# Mutating a minibinder against a Chloroflexota N-acetyltransferase

Our target was an N-acetyltransferase from Chloroflexota, or possibly one domain of it: MLRLQTDRLDLVAGSEQAAQAAKGGIRQLESIIGVKVAQPWFEEEGSALMTYYAYLITANPNMIGYGLWLIIERADKTMIGTAGFKGLPDDNGMIEIGYGIDAHYRRQGYTFEAARALIDWAFTQPGVRVVTAECLTNNLGSIRVLEKLGMERTGIVGSYIKWRLPKPEAAAT

Our starting design was a minibinder of 67 residues: DRDRLGGWEDRRRRRAKLRLLRVAKELEELRRRAERGRDDDFDREDREREIRARLEIMEGLARFIWN

Backbone model:
């Protein structure tokens, strides 16, 4: 099982079993993952996102790690959202990060904590050279997170700010 | 004037979620038909193309939901 730990979070790469359980509802998901699930998040986005993920990883099991990761807040024993990647790295070594957490857990540094760990993990993976992201121009919370991660703005496309973070270079020698 | 905080975005996200689930049901039906067998390679290719198209739609909706 692919898992990362931070000060407050367990980040668990979504398994096929967890994704299939989410299709059956919040209680089935809770039963499989062994923790509570933030219900407002699950109803607003989690059920739909995990349903999509179930079809994705059933067809493409090599996507585990490069799709959804469960964000579990350890003290509350609660899955508070998801973070992860929108696919395998492309031919230019670019991989796009995404995230979304329950409103009650926002503005407590959880999104930054999860994203930093996932980016660090991604840079240990073959073929990953750049992490990209996008956020709405009026999403001040995500803007703050992406700036704190050290990501560079690369432009605006429609309503989205585009961001990149190149893999840190080893000391030039 | 409606309550704009969260109301408009909630409706867009709700619609995207509902469409994602609807497309997922269509995808499941296509896969069940593939499992029951196919007449020839063209039918298999057409069904696979329709499955891929729905996965692309679902990906776009998921990317919108998951910013």
């Amino acid at each position: 099982m692919l898992r990362l730990q931070t000060d407050r979070l367990d980040l668990v790469a979504g398994s096929e079993q967890a994704a299939q359980a989410a299709k059956g509802g919040i209680r089935q998901l809770e039963s499989i993952i062994g923790v509570k699930v933030a219900q407002p998040w699950f109803e607003e986005e989690g059920s739909a996102l995990m349903t999509y993920y179930a079809y994705l990883i059933t067809a493409n099991p090599n996507m585990i790690g490069y799709g959804l990761w469960l964000i579990i807040e350890r003290a509350d024993k609660t899955m508070i959202g998801t973070a992860g990647f929108k696919g395998l790295p492309d031919d230019n070594g670019m991989i796009e990060i995404g995230y979304g957490i329950d409103a009650h857990y926002r503005r407590q540094g959880y999104t930054f904590e999860a994203a930093r760990a996932l980016i660090d993990w991604a840079f240990t993976q073959p073929g990953v050279r750049v992490v990209t992201a996008e956020c709405l121009t009026n999403n001040l919370g995500s803007i703050r997170v992406l700036e704190k991660l050290g990501m560079e703005r690369t432009g605006i496309v429609g309503s989205y700010i585009k961001w990149r973070l190149p893999k840190p270079e080893a000391a030039a020698t | 004037d409606r309550d704009r905080l969260g109301g408009w975005e909630d409706r867009r996200r709700r619609r995207a979620k509902l469409r994602l689930l609807r497309v997922a049901k269509e995808l499941e039906e296509l896969r069940r038909r593939a499992e029951r067998g196919r007449d020839d390679d063209f039918d298999r290719e057409d069904r696979e193309r329709e499955i891929r198209a729905r996965l692309e739609i679902m990906e776009g909706l998921a990317r919108f939901i998951w910013n």

The binder laid two helices against a helical stretch of the target that presented Glu45, Ala48, Leu49, Thr51, Tyr52 and Tyr55. Near its C-terminus, the binder's Trp66 reached toward the target's strands, around Leu68, Lys86 and Tyr99. Nothing here was measured; every structure and every effect on binding was predicted. Each mutant was made from the best design so far, the working design, and compared with it.

## Ile65Ala/Asn67Lys

Modelled with the target, Ile65Ala/Asn67Lys seemed a far weaker binder. Ile65 had rested against target Glu45 and Leu49, while Asn67 had only grazed the surface. The mutant could not be placed reliably. Alanine may have left a gap in the packing, but the two mutations could not be judged separately.

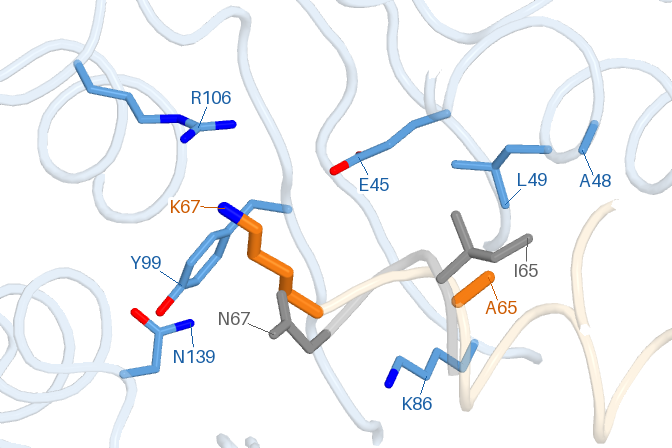
Ile65Ala and Asn67Lys near target Glu45, Leu49, Lys86 and Tyr99, with old side chains gray, new ones orange and target residues blue. Only one of the repeated predictions is pictured each time, with dashes for its possible hydrogen bonds; a bond that most other predictions lack is treated as absent in the text.

## Leu20Ile/Leu21Phe/Met58Gln

The prediction for Leu20Ile/Leu21Phe/Met58Gln was strongly unfavorable. The original side chains had together covered target Ala48, Thr51 and Tyr52, and no dependable complex emerged without them. Reshaping this nonpolar patch while adding a polar amide may have spoiled the fit.

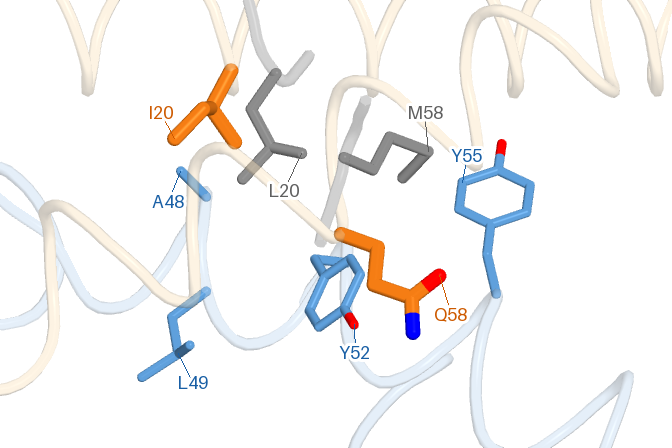
Met58Gln and Leu20Ile beside target Ala48, Leu49, Tyr52 and Tyr55.

## Arg13Lys/Met58Leu/Trp66Met

Under Arg13Lys/Met58Leu/Trp66Met, the computed affinity moved downward. Arg13 had formed a salt bridge with target Glu45, Met58 had touched target Tyr52, and Trp66 had lain against the strands. The mutant's placement was uncertain, so we could not tell which change mattered.

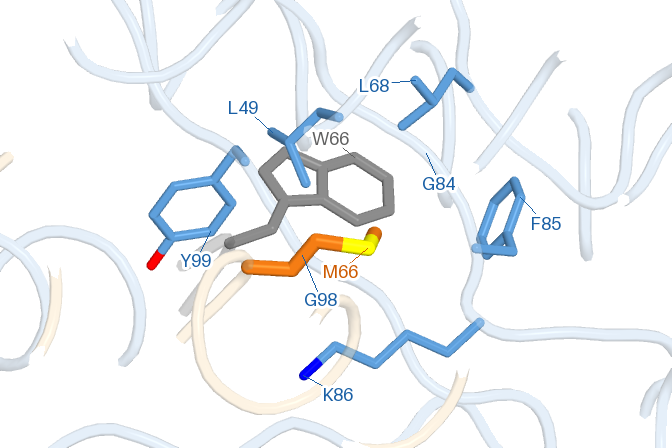
Trp66Met among target Leu49, Leu68, Lys86 and Tyr99.

## Leu21Met/Met58Asp

Leu21Met/Met58Asp might well have bound far less tightly than the working design, according to the model. Leu21 had met target Ala48 and Thr51, and Met58 the ring of target Tyr52. No trustworthy structure resulted, though burying a charged aspartate against that ring would plausibly be costly.

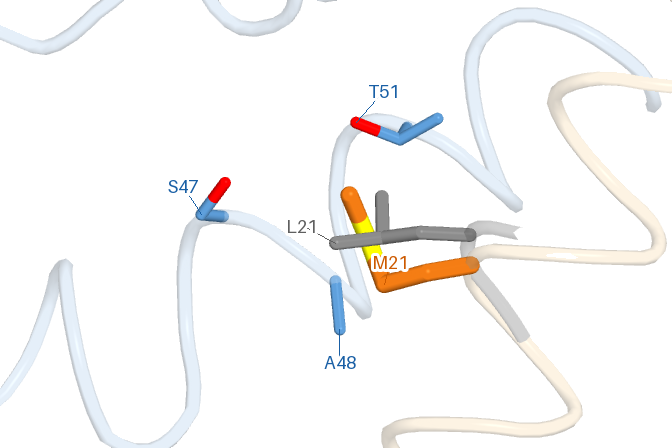
Leu21Met facing target Ser47, Ala48 and Thr51.

## Met58Val

All told, Met58Val was predicted to bind more weakly. Its position on the target was unresolved. Since valine is nonpolar but short and branched, the result suggested that covering target Tyr52 took methionine's reach or flexibility too.

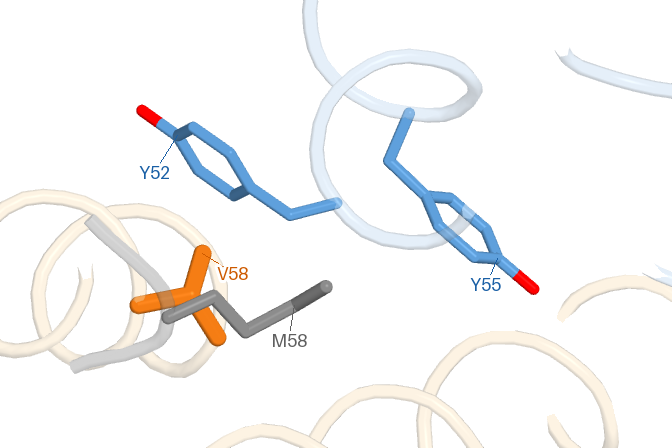
Met58Val next to target Tyr52 and Tyr55.

## Leu5Ile

After Leu5Ile, the modelled binder likely bound tighter. Leucine had made no lasting contact, whereas isoleucine settled against Asn138 in a target loop, perhaps giving the first helix an extra foothold. This mutant became the working design.

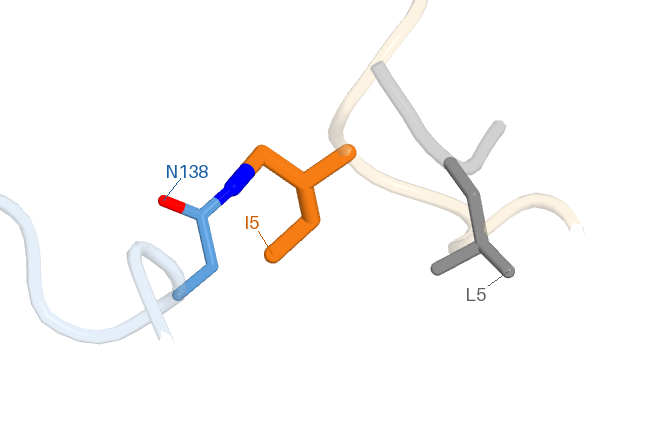
Leu5Ile by target Asn138, with the old binder laid onto the new pose.

## Lys17Ala/Ile65Leu

In the computed complex, Lys17Ala/Ile65Leu appeared a far stronger binder. Alanine gave up Lys17's salt bridge with target Glu45, while Leu65 kept isoleucine's contacts with target Glu45 and Leu49. The binder shifted, its Asp3, Leu21 and Asn67 gaining contacts with target Arg107, Thr51 and Lys86, respectively. A smaller side chain or better helix formers may have eased the seating, but neither mutation was isolated. Both were carried forward.

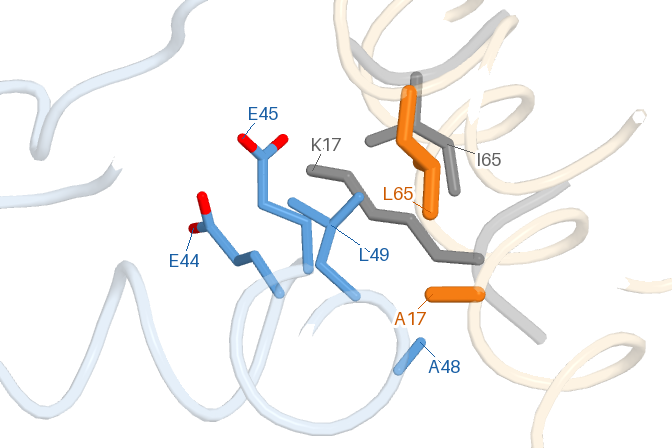
Lys17Ala and Ile65Leu around target Glu44, Glu45, Ala48 and Leu49.

## Arg13Lys/Arg33Gln

Arg13Lys/Arg33Gln had essentially no predicted effect. Lysine lost arginine's salt bridge with target Glu45, and binder position 33 had no stable contact either way. The bridge therefore looked dispensable here. Neither mutation was kept.

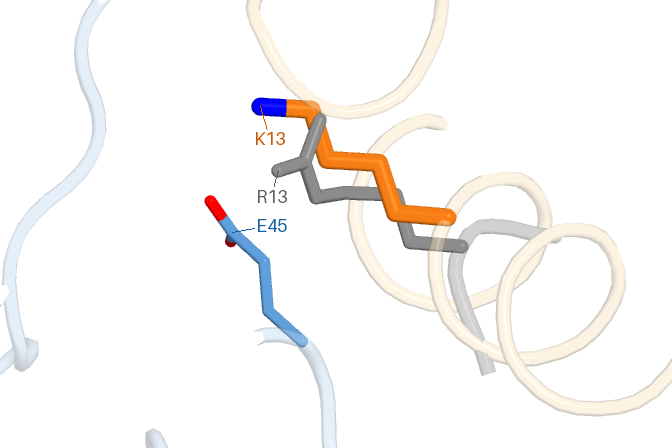
Arg13Lys opposite target Glu45.

## Met58Gln

With Met58Gln, the expected affinity dropped sharply. Methionine had by now spanned target Tyr52 and Tyr55; glutamine reached only Tyr52. The binder moved, and its Glu28 lost a hydrogen bond to target Tyr55. Glutamine is about as long as methionine, so its polarity was the probable cause.

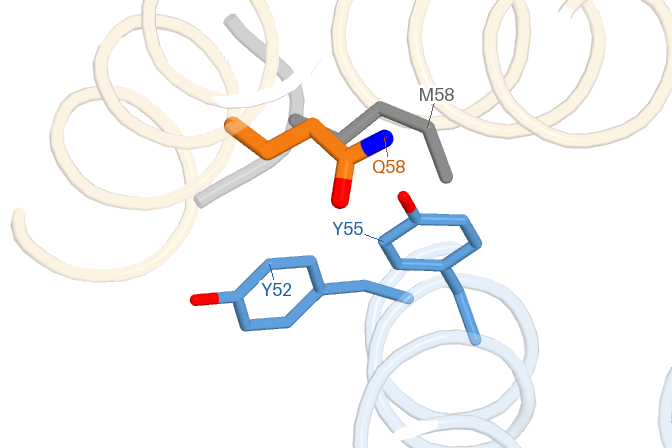
Met58Gln alongside target Tyr52 and Tyr55.

## Asp1Gly/Ala24Leu/Glu59Leu

By prediction, Asp1Gly/Ala24Leu/Glu59Leu might well have held the target much less tightly. Gly1 gained backbone hydrogen bonds to target Tyr99 and Asn139, Leu24 pressed against target Thr51, Tyr52 and Tyr55, and Leu59 stayed on Tyr52. But the binder's Leu20 lost target Tyr52, and its Glu28 lost the bond to Tyr55. The bulkier Leu24 may have displaced its neighbours.

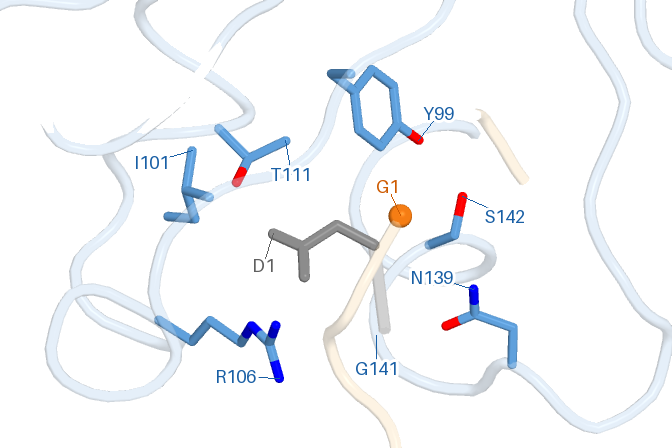
Asp1Gly near target Tyr99, Arg106, Thr111 and Asn139.

## Asn67Thr

Overall, Asn67Thr bound much as before in the model. Asparagine's hydrogen bonds to target Lys86 and Glu134 gave way, as the binder shifted, to contact with target Tyr160 and a backbone hydrogen bond to target Asn139. The exchange apparently balanced out, and the working design stayed.

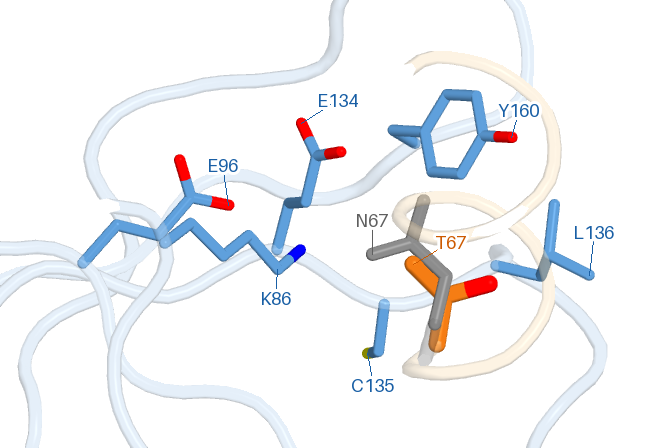
Asn67Thr amid target Lys86, Glu134 and Tyr160.

## Leu20Ile/Leu21Phe/Met58Gln on the updated design

After Leu20Ile/Leu21Phe/Met58Gln, the updated binder was expected to bind far more loosely. Again there was no credible arrangement to inspect. The mutations adopted since apparently could not offset disturbing the patch over target Ala48, Thr51, Tyr52 and Tyr55.

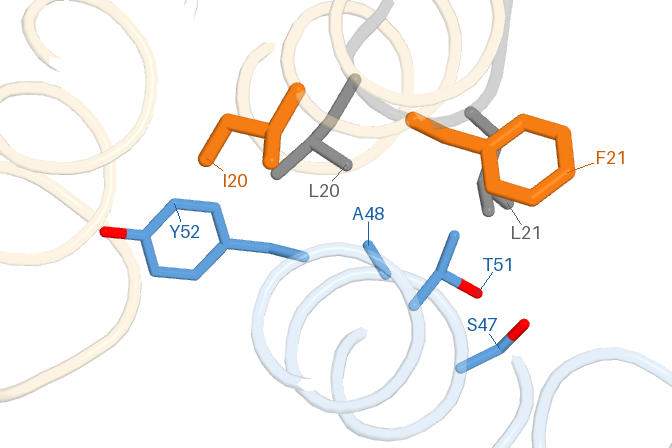
Leu21Phe and Leu20Ile by target Ser47, Ala48, Thr51 and Tyr52.

## Gly7Glu/Trp66Met/Asn67Thr

Modelled in complex, Gly7Glu/Trp66Met/Asn67Thr looked a stronger binder. Methionine surrendered tryptophan's hydrogen bond to target Thr82 and some packing, but retained target Leu68, Phe85 and Lys86. With the binder shifted, Met66 made a backbone-to-backbone hydrogen bond with target Tyr99, and Thr67 bonded to target Lys86 while touching Glu134 and Tyr160.

Binder position 7 still had no steady contact, though glutamate generally stabilizes a helix better than glycine. No single mutation could claim the gain, and all three entered the working design.

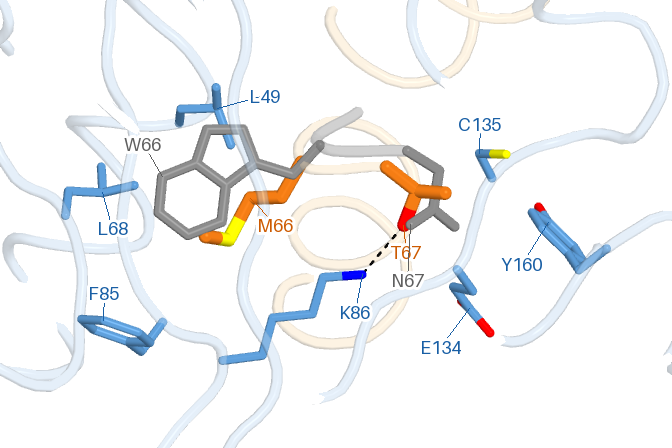
Trp66Met and Asn67Thr with target Leu68, Phe85, Lys86, Glu134 and Tyr160.

## Ala24Leu/Leu55Met/Met58Glu

Ala24Leu/Leu55Met/Met58Glu was computed to be highly unfavorable. Leu24 again reached both target tyrosines, but binder positions 27, 28, 55 and 58 all stopped packing against target Tyr55. Crowding by leucine and a charge beside target Tyr52 were both plausible causes.

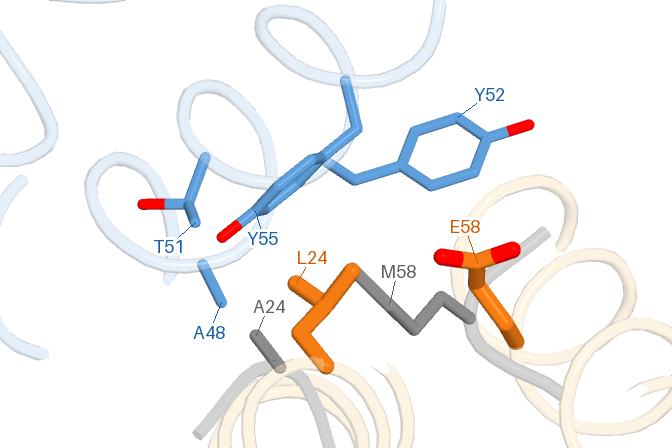
Ala24Leu and Met58Glu facing target Ala48, Thr51, Tyr52 and Tyr55.

## Leu21Phe

Under Leu21Phe, predicted affinity fell. Leucine had fitted against target Ser47, Ala48 and Thr51, and phenylalanine let go of Thr51. A flat, rigid ring presumably followed this helical surface less well, despite being larger.

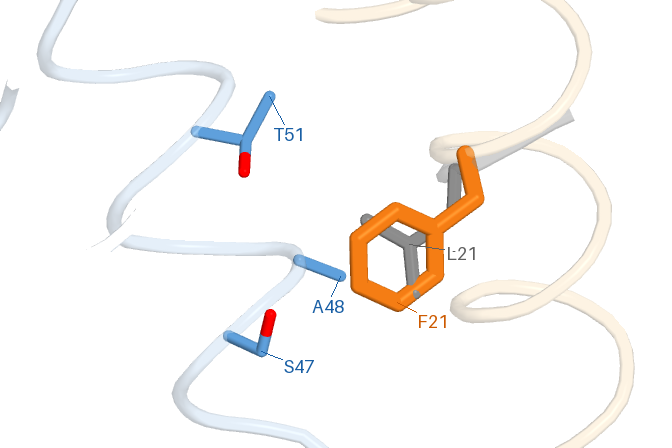
Leu21Phe against target Ser47, Ala48 and Thr51.

## Leu21Phe/Leu27Ile/Leu55Ile

As modelled, Leu21Phe/Leu27Ile/Leu55Ile might well have bound far less tightly. Phe21 again missed target Thr51. Ile27 stayed on target Tyr55, but the binder's Ile55 and Glu28 no longer packed there. The drop exceeded that of Leu21Phe alone, suggesting that even leucine's branching pattern mattered near this tyrosine.

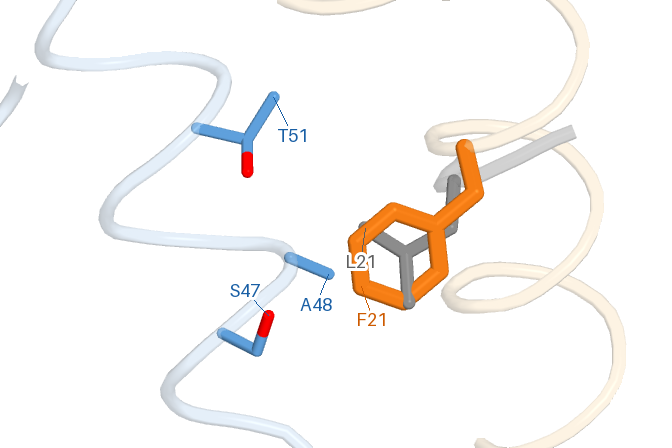
Leu21Phe beside target Ser47, Ala48 and Thr51.

## Glu9His/Leu21Phe/Glu59Ala

Altogether, Glu9His/Leu21Phe/Glu59Ala was predicted to bind much more weakly. His9 made firmer contact with target Leu136, Ala59 still touched target Tyr52, and Phe21 once more lost target Thr51. These contacts did not explain why it fared worse than Leu21Phe alone.

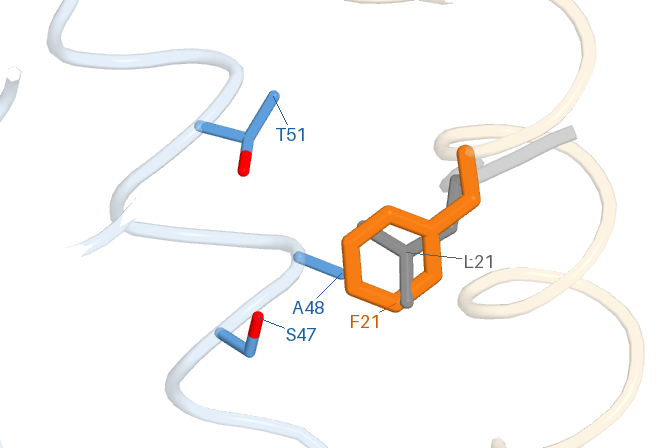
Leu21Phe with target Ser47, Ala48 and Thr51.

## Arg13Ser/Leu20Met/Glu28Arg

After Arg13Ser/Leu20Met/Glu28Arg, binding was likely far looser in the model, which gave no reliable placement. Arg13 had paired with target Glu45, Leu20 had covered target Ala48 and Tyr52, and Glu28 had held target Lys23 and Tyr55. Reversing the charge beside that lysine may have added repulsion to the other changes.

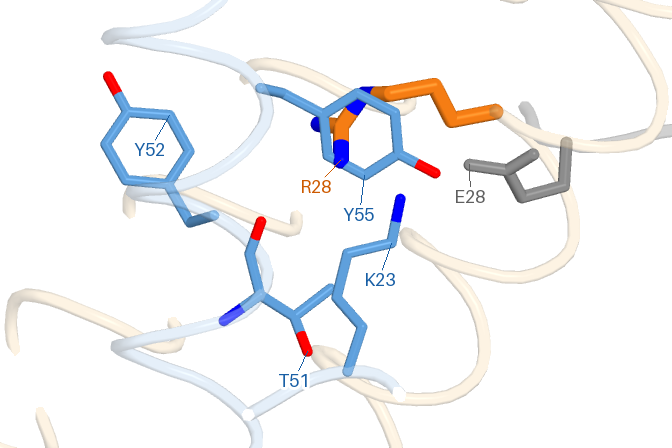
Glu28Arg near target Lys23 and Tyr55, with the mutant laid onto the earlier design's pose.

## Leu27Ala/Glu59Asp

Modelled on the target, Leu27Ala/Glu59Asp seemed a weaker binder. Alanine lost leucine's contact with target Tyr55, while Asp59 stayed against target Tyr52 and added a hydrogen bond to it. That bond apparently did not repay the lost packing.

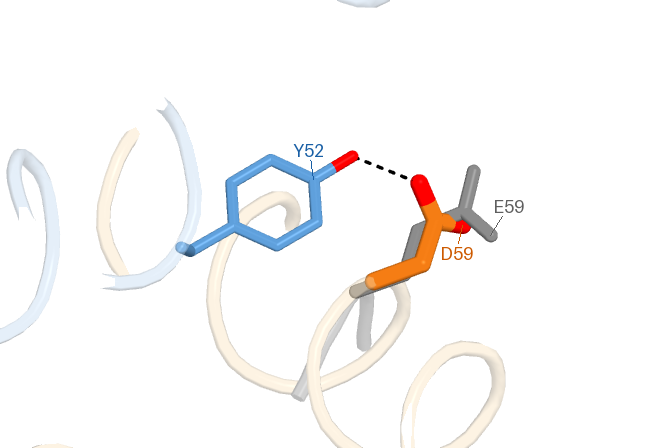
Glu59Asp next to target Tyr52.

## The resulting design and what the target wanted

The best design overall carried Leu5Ile/Gly7Glu/Lys17Ala/Ile65Leu/Trp66Met/Asn67Thr: DRDRIGEWEDRRRRRAALRLLRVAKELEELRRRAERGRDDDFDREDREREIRARLEIMEGLARFLMT

It was predicted to bind far better than the start, with a confidently modelled interface.

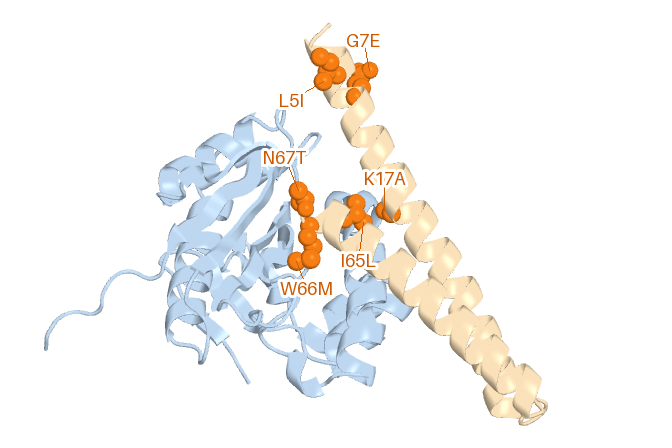
The whole final complex, with the target pale blue, the binder pale orange and side chains that differ from the start as orange spheres.

The predictions favored a closely fitted nonpolar cover for the target's helix: the binder's Leu20 and Leu21 around target Ala48, its Leu27 and Leu55 on target Tyr55, and its long, flexible Met58 across target Tyr52 and Tyr55. Single mutations supported Met58 and Leu21 most directly. At the edges, the binder's acidic Glu28 paired with target Lys23 and its basic Arg63 with target Glu96, although neither was tested alone.

They also favored binder Ile5, a small Ala17 together with Leu65, and, in combination with Glu7, a flexible Met66 and small polar Thr67 against the target's strands. They disfavored polar or short, branched residues at binder position 58 and phenylalanine at 21. Mutants that enlarged Ala24, shrank Leu27 or Ile65, or reversed Glu28's charge also lost predicted affinity, always alongside other changes. In these models, new contacts elsewhere did not make up for loosening the hold on target Tyr52 and Tyr55.